# Nanobody contacts on a Terricaulis transcriptional regulator

A helix-borne glutamate, paired with two binder arginines, marks this site on the anaerobic benzoate catabolism transcriptional regulator from Terricaulis. Beside it lies an alanine-rich surface bordered by loops.

Target sequence: MAKDQKTDPRAASGADRHIGARIRALRLETGTSQEALAAAIGVSFQQVQKYEKGVNRVAASTLMEIARALGVGVEALYPRESKTGSREIWLDDPQAQDIGAVMGKLNAEGRRLLLQIARSLAADEKLRIKDRK

Starting nanobody: QVQLVESGGGLVQAGGSLRLSCAASGFLDNILAMAWYRQAPGKEREWVAAILIFTGRTRYADSVKGRFTISRDNAKNTVYLQMNSLKPEDTAVYYCNVVERRPNGTVYPYWGQGTQVTVSA

Backbone model:
Amino acid sequence: MAKDQKTDPRAASGADRHIGARIRALRLETGTSQEALAAAIGVSFQQVQKYEKGVNRVAASTLMEIARALGVGVEALYPRESKTGSREIWLDDPQAQDIGAVMGKLNAEGRRLLLQIARSLAADEKLRIKDRK
Amino acid sequence: QVQLVESGGGLVQAGGSLRLSCAASGFLDNILAMAWYRQAPGKEREWVAAILIFTGRTRYADSVKGRFTISRDNAKNTVYLQMNSLKPEDTAVYYCNVVERRPNGTVYPYWGQGTQVTVSA
Repeated sequence: MAKDQKTDPRAASGADRHIGARIRALRLETGTSQEALAAAIGVSFQQVQKYEKGVNRVAASTLMEIARALGVGVEALYPRESKTGSREIWLDDPQAQDIGAVMGKLNAEGRRLLLQIARSLAADEKLRIKDRK
Repeated sequence: QVQLVESGGGLVQAGGSLRLSCAASGFLDNILAMAWYRQAPGKEREWVAAILIFTGRTRYADSVKGRFTISRDNAKNTVYLQMNSLKPEDTAVYYCNVVERRPNGTVYPYWGQGTQVTVSA
């Protein structure tokens, strides 16, 4: 019979079930069969069923393959971090991309100085985005 | 119109070798994987081997590991299956499979007509 699952810190219940549910939801959204996804990542049809049910942990490399097959970034397969809800906003911002390009042209000292300036600006309350009530 | 044409099947004695090939023609935008499947009479079609296009990673069913090798042409439209140490249990129709992610996001499989492999004792 089942062992006491309360003491197993590696129990693949919450996160693995969420990842499996996300895989299934995204697969269905694209009209992709389990067999087609299995073919796309080179595993058996039964292995995809196990992934979607959260029965098997999915290796990181396999998650990347699934994400590529489904046309999403691998982050779409993980639980969202609501506490860091601003992280995704700036990836598509042209000004953020321009800052990234500038940093790519700087050596380590230049990057440190740029970051110091950015932090100083963010500390100025007049220059910050105000929290909504 | 995508077409897959398998070749290289035939009759071979146990312990022998065959090399299957599959040429894909037609328009394919975003190939994710190329694979071989097989179906013996009265049985369900089973996955045999796959090669993932992005990474080049190969994977095999346990029943063929160490005996079969999947590879593809650098022109990227032909996949091969080298089958060594063949057993009567390998007797089946072998199907080529190519998987594409369509622009609408659907992962869509294309199948060949199959080529017969018969391994005699």

All structures and binding effects here are computed, and confirming them would take experiments. Numbering is sequential along each chain. Each round applies swaps to the template, the best design so far. Swaps are always in the binder, and the residues they contact belong to the target.

## CDR1 and CDR2 around target A40 and E65

Round 1 tests L32N/R59Y. Binder L32, in CDR1, rests against target A40 and A69. Binder R59, in CDR2, touches G42, hydrogen-bonds to T62 and the I41 backbone, and forms a salt bridge with E65. The result is a large predicted loss. No reliable binding pose emerges, so neither swap can be singled out.

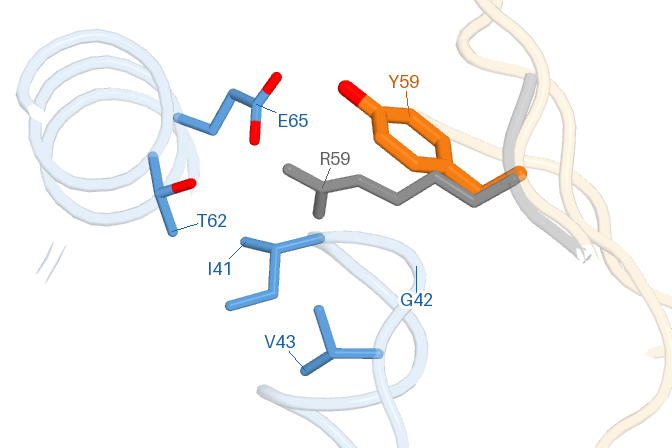
R59Y is overlaid on the earlier pose near I41, G42, T62 and E65, with the old side chain gray, the new one orange and target residues blue. Dashes in these pictures mark polar contacts in a single prediction; the description keeps to bonds found in a majority of the models.

Round 2 makes L52A/T55R in CDR2. L52 lies against target I41 and E65, while T55 has no lasting contact. The variant comes out far behind in the prediction. A52 only grazes E65, and R55 scarcely reaches M64. Shortening the leucine probably removes useful nonpolar cover from I41, though R55 may contribute.

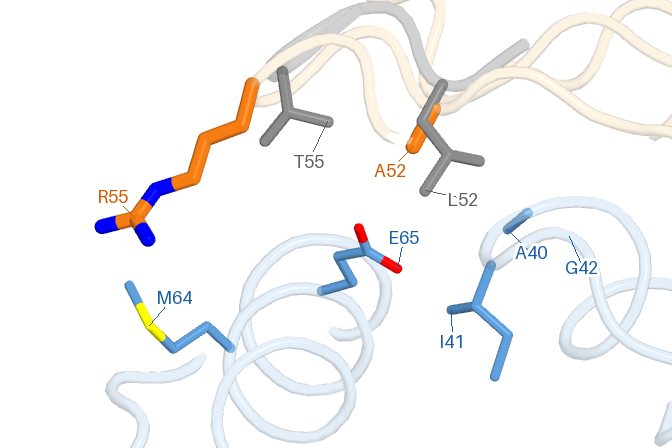
L52A/T55R is shown with target I41, M64 and E65.

Round 3 tries L32Y alone, replacing the leucine that meets target A40 and A69. It is far inferior by the score. The complex cannot be placed with confidence, perhaps because a tyrosine ring is too bulky for this spot.

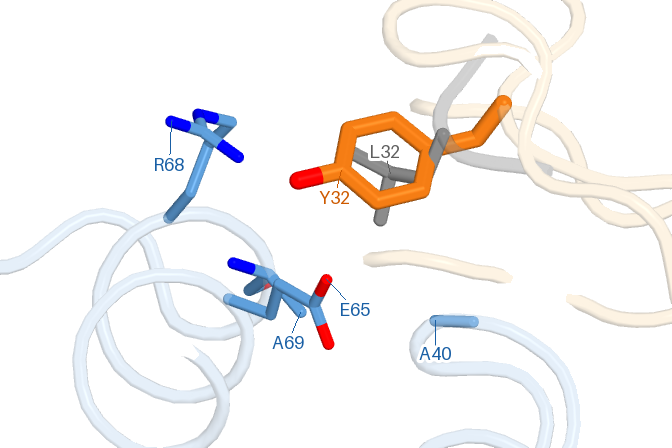
L32Y appears beside target A40, E65, R68 and A69.

## CDR3 and CDR1 on the alanine surface

Round 4 introduces T106R/V107I in CDR3. T106 hydrogen-bonds to the target T30 backbone. V107 touches T32 and A36, and its backbone bonds to T32. The pair brings a predicted gain and enters the template. I107 keeps those contacts and adds L37, A40 and A69, whereas R106 only brushes the T30–T32 loop. Isoleucine's extra carbon plausibly fills the nonpolar surface better, but its effect is not isolated.

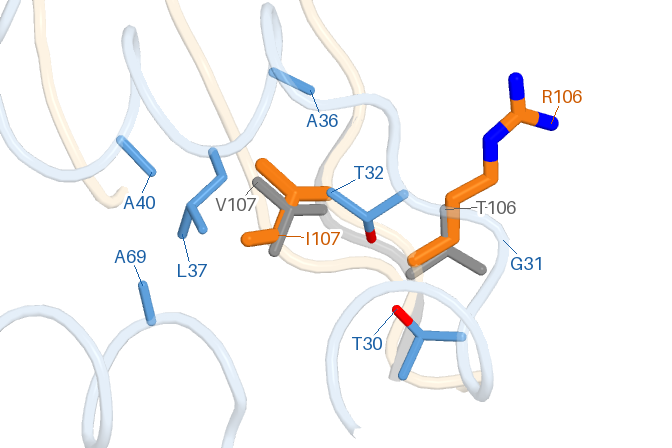
T106R/V107I is drawn with target T30–T32, A36, L37, A40 and A69.

Round 5 applies L32V to the CDR1 leucine spanning target A40 and A69. A large predicted loss follows. Valine retains A40 but misses A69, suggesting that this position needs reach as well as nonpolar character.

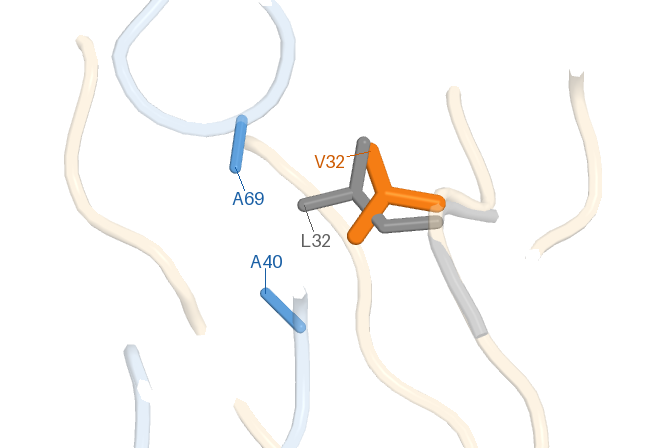
L32V is shown with target A40 and A69.

Round 6 makes V99A/E100Q in CDR3, where V99 sits against target A39 and A40 and E100 has no stable partner. The design comes out ahead in the prediction and becomes the template. A99 keeps both contacts, and Q100 gains none. Binder R106 now touches G31 and bonds to its backbone, while I107 leaves L37. The smaller alanine may let CDR3 settle closer, although removing a negative charge could also matter.

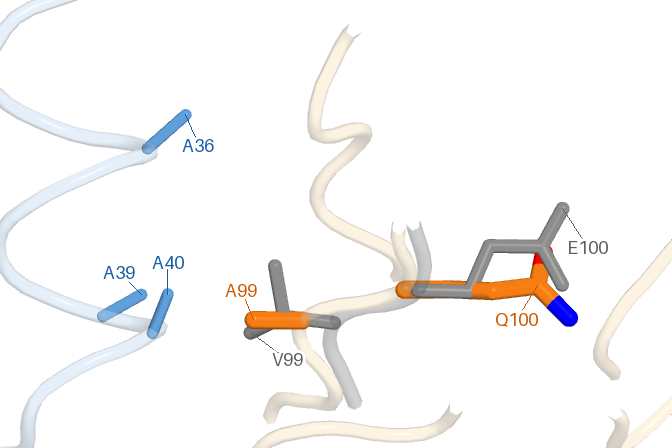
V99A/E100Q appears with target A36, A39 and A40.

## The two target loops and their neighbors

Round 7 tests L32M/R59Y. L32 contacts target A40 and A69, and R59 engages I41, V43, T62 and E65. This variant is far inferior by the score. M32 still meets both alanines, but Y59 touches only G42, and binder R57 loses its hydrogen bond to S61. Flexible methionine or bulky tyrosine could be the poorer fit.

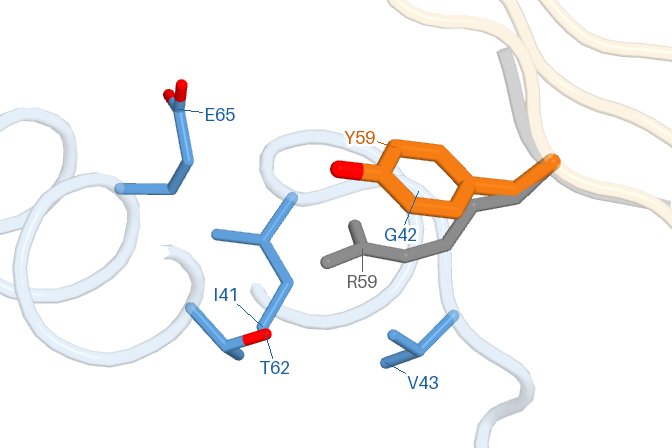
R59Y is drawn among target I41, G42, V43, T62 and E65.

Round 8 introduces R106P/I107L. R106 bonds to the target G31 backbone, and I107 covers T32, A36, A40 and A69. The predicted loss is large. L107 preserves those contacts and adds L37, but P106 merely skims the loop, and binder R101 trades its hydrogen bond to the A69 backbone for simple packing. Proline, which cannot donate a hydrogen bond and constrains the backbone, is the likelier cause.

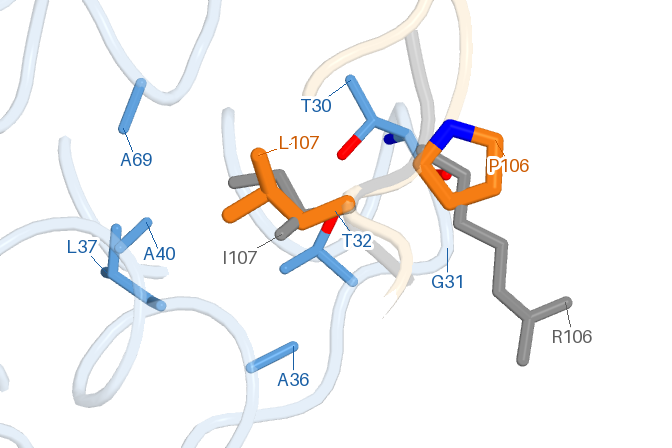
R106P/I107L is shown with target T30–T32, A36, L37, A40 and A69.

## The rim at target R68, A39 and T30

Round 9 makes F54E in CDR2, where the phenylalanine leans on target R68. The prediction is about level, and the template keeps F54. E54 maintains the contact and adds a salt bridge, whose benefit may be offset by the cost of drawing charges out of water.

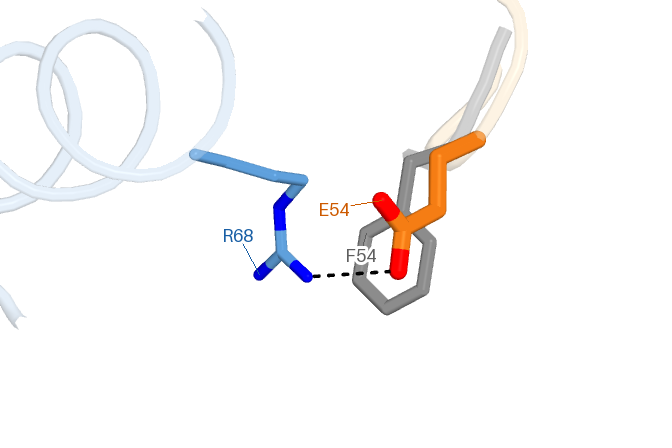
F54E appears beside target R68.

Round 10 tries N97I/G105S in CDR3. N97 grazes target A39, and G105 grazes T30 and T32. By the score this is roughly a tie, so neither swap is kept. I97 remains marginal, and S105 settles against T30, apparently too small an addition to matter.

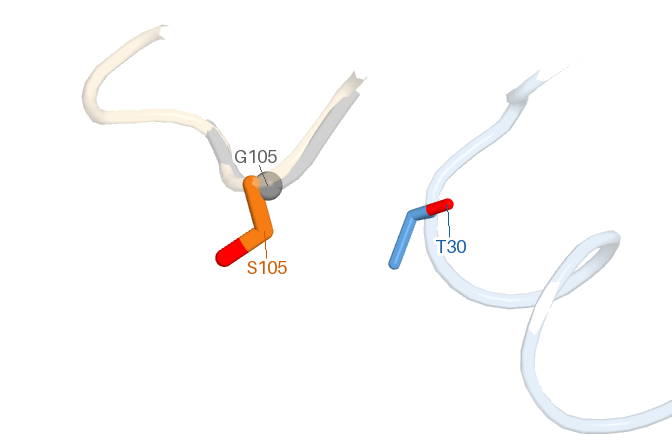
G105S is shown near target T30, with the old binder overlaid on the new pose.

## CDR2 over target I41 and E65

Round 11 combines L52F/R59L. L52 touches target I41 and E65, while R59 contacts both, along with V43 and T62. The variant falls far behind in the prediction. F52 adds G42, and L59 touches G42 alone. Binder framework residue W47 loses S44, and binder A50 loses G42, hinting that the larger ring displaces its neighbors.

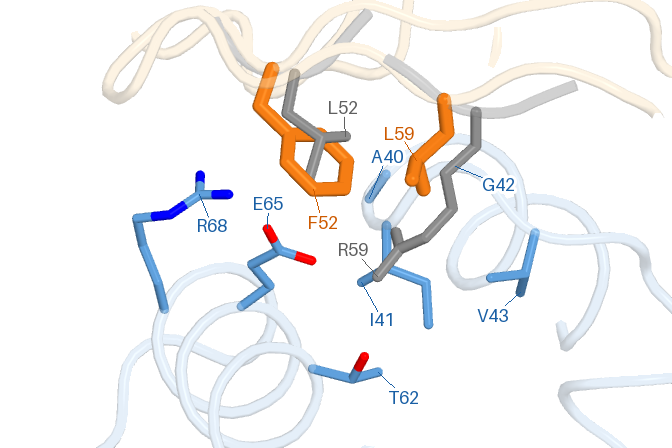
L52F/R59L is drawn with target I41, G42, V43, T62 and E65.

Round 12 tests L52F/R57I. L52 rests on target I41 and E65, and R57 bonds to S61 and pairs with E65. The outcome is a large predicted loss. F52 keeps the leucine's partners, but I57 hardly reaches E65. Binder E44 gains a bond to target Q46, while R59 leaves V43. The same W47 and A50 contacts vanish as in round 11, which points to crowding by phenylalanine without isolating it.

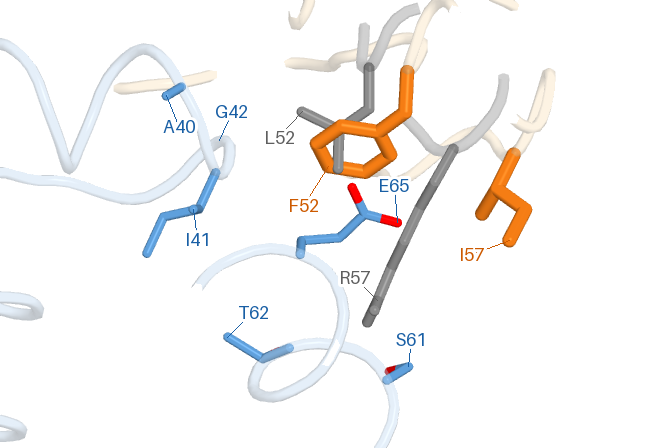
L52F/R57I appears with target I41, G42, S61 and E65.

## The target A36 helix and the loop beyond it

Round 13 applies P109Q to a CDR3 proline that touches target A36. The variant is superior by the score and becomes the template. Q109 reaches both A36 and A39. Its longer side chain probably covers more of the helix, and a freer backbone may help.

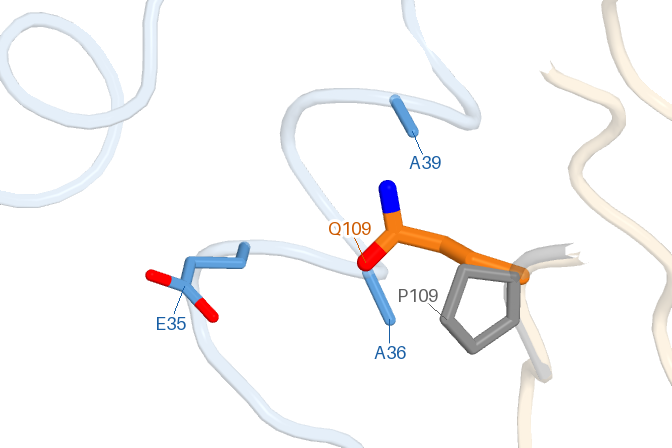
P109Q is shown near target E35, A36 and A39, with the old binder overlaid on the new pose.

Round 14 makes R59N, replacing the arginine that engages target I41, V43, T62 and E65. The prediction is essentially unchanged, and R59 stays. N59 bonds to the G42 backbone, while binder R57 packs against E65 and releases S61. The R59 salt bridge thus appears dispensable, perhaps because asparagine supplies another polar contact and R57 still pairs with E65.

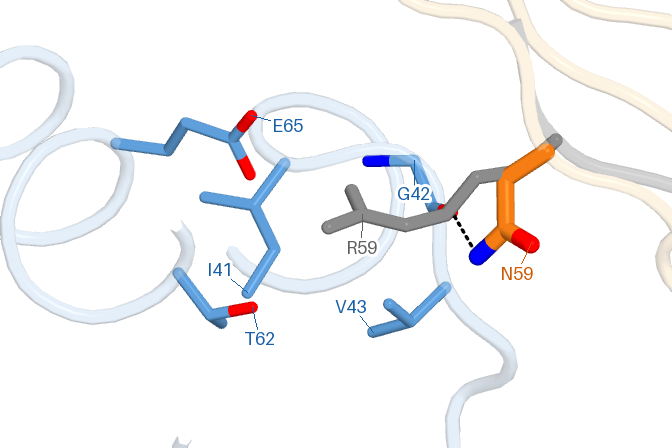
R59N is drawn among target I41, G42, V43, T62 and E65.

## Contacts at target T30–T32, R68–A69 and A39–A40

Round 15 tries R106L. The arginine touches target G31 and bonds to the T30 and G31 backbones. The swap comes out behind in the prediction. L106 makes only glancing contact, and binder I107 loses its backbone bond to T32. Leucine's side chain offers nothing to backbone carbonyls, which likely loosens this stretch of CDR3.

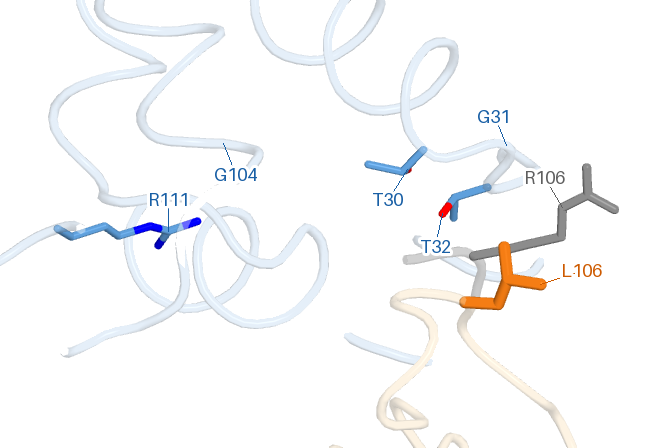
R106L appears beside target T30, G31 and T32.

Round 16 tests F54L at the ring lying against target R68. The two designs are about even by the score, so the template stands. L54 holds the same contact, suggesting that an aromatic ring is unnecessary here.

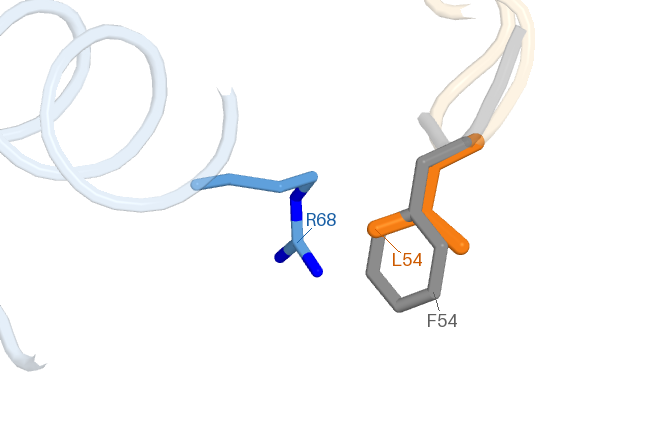
F54L is shown with target R68.

Round 17 introduces R101Y/G105D in CDR3. R101 bonds to the target A69 backbone, and G105 only brushes T30 and T32. The design is far inferior by the score. Neither new residue makes firm contact, binder R106 lets go of G31, and I107 loses its bond to T32. Arginine may anchor CDR3 at the helix end, though replacing a flexible glycine could also distort the loop.

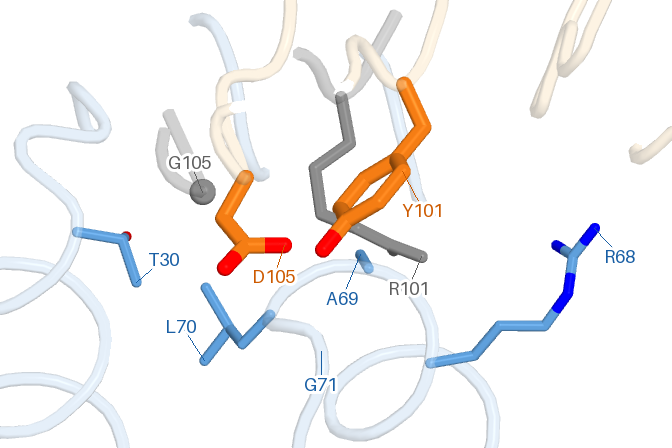
R101Y/G105D is drawn with target T30 and R68–G71.

Round 18 makes A99V, restoring valine where alanine meets target A39 and A40. The predicted loss is large. V99 touches the same pair, but binder A50 loses G42, R106 stops packing against G31, and I107 loses its bond to T32. With Q100 retained, this isolates a preference for alanine, probably because valine's bulk props the surfaces apart.

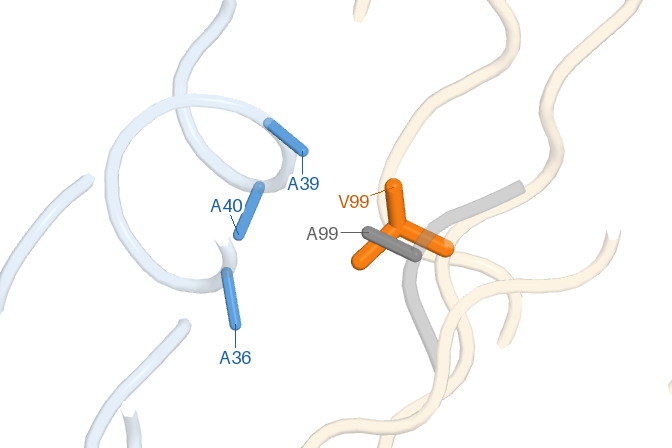
A99V appears with target A36, A39 and A40.

## The whole interface

The best design is the round 13 template, carrying V99A/E100Q/T106R/V107I/P109Q. It comes out far ahead of the start in the prediction, with a confidently modelled interface.

Final sequence: QVQLVESGGGLVQAGGSLRLSCAASGFLDNILAMAWYRQAPGKEREWVAAILIFTGRTRYADSVKGRFTISRDNAKNTVYLQMNSLKPEDTAVYYCNVAQRRPNGRIYQYWGQGTQVTVSA

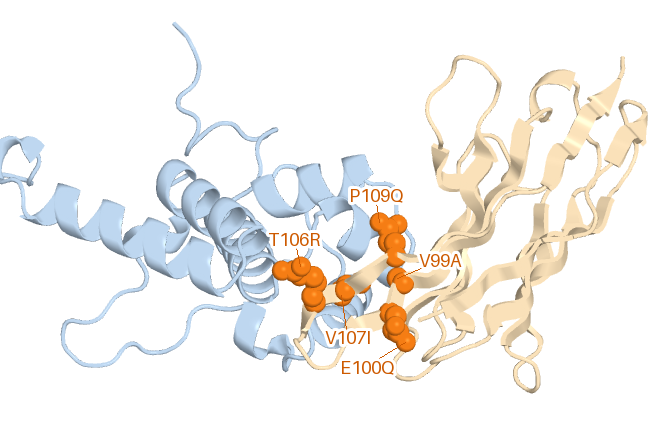
The final complex shows the target in pale blue and the binder in pale orange, with side chains that differ from the start as orange spheres.

The predictions favor closely sized nonpolar side chains over the target's alanines and I41: leucine at binder positions 32 and 52, alanine at 99 and isoleucine at 107. Around them, they favor glutamine at 109 along the helix, arginines at 101 and 106 to bond with target backbone, and arginine at 57 facing target E65. The evidence for 52, 57, 101 and 107 comes only from paired swaps.

Binder position 54 tolerates glutamate or leucine, and 59 tolerates asparagine. The changes to avoid in the prediction are shrinking either leucine or making it aromatic, enlarging A99, and removing the hydrogen-bond donors at 101 and 106.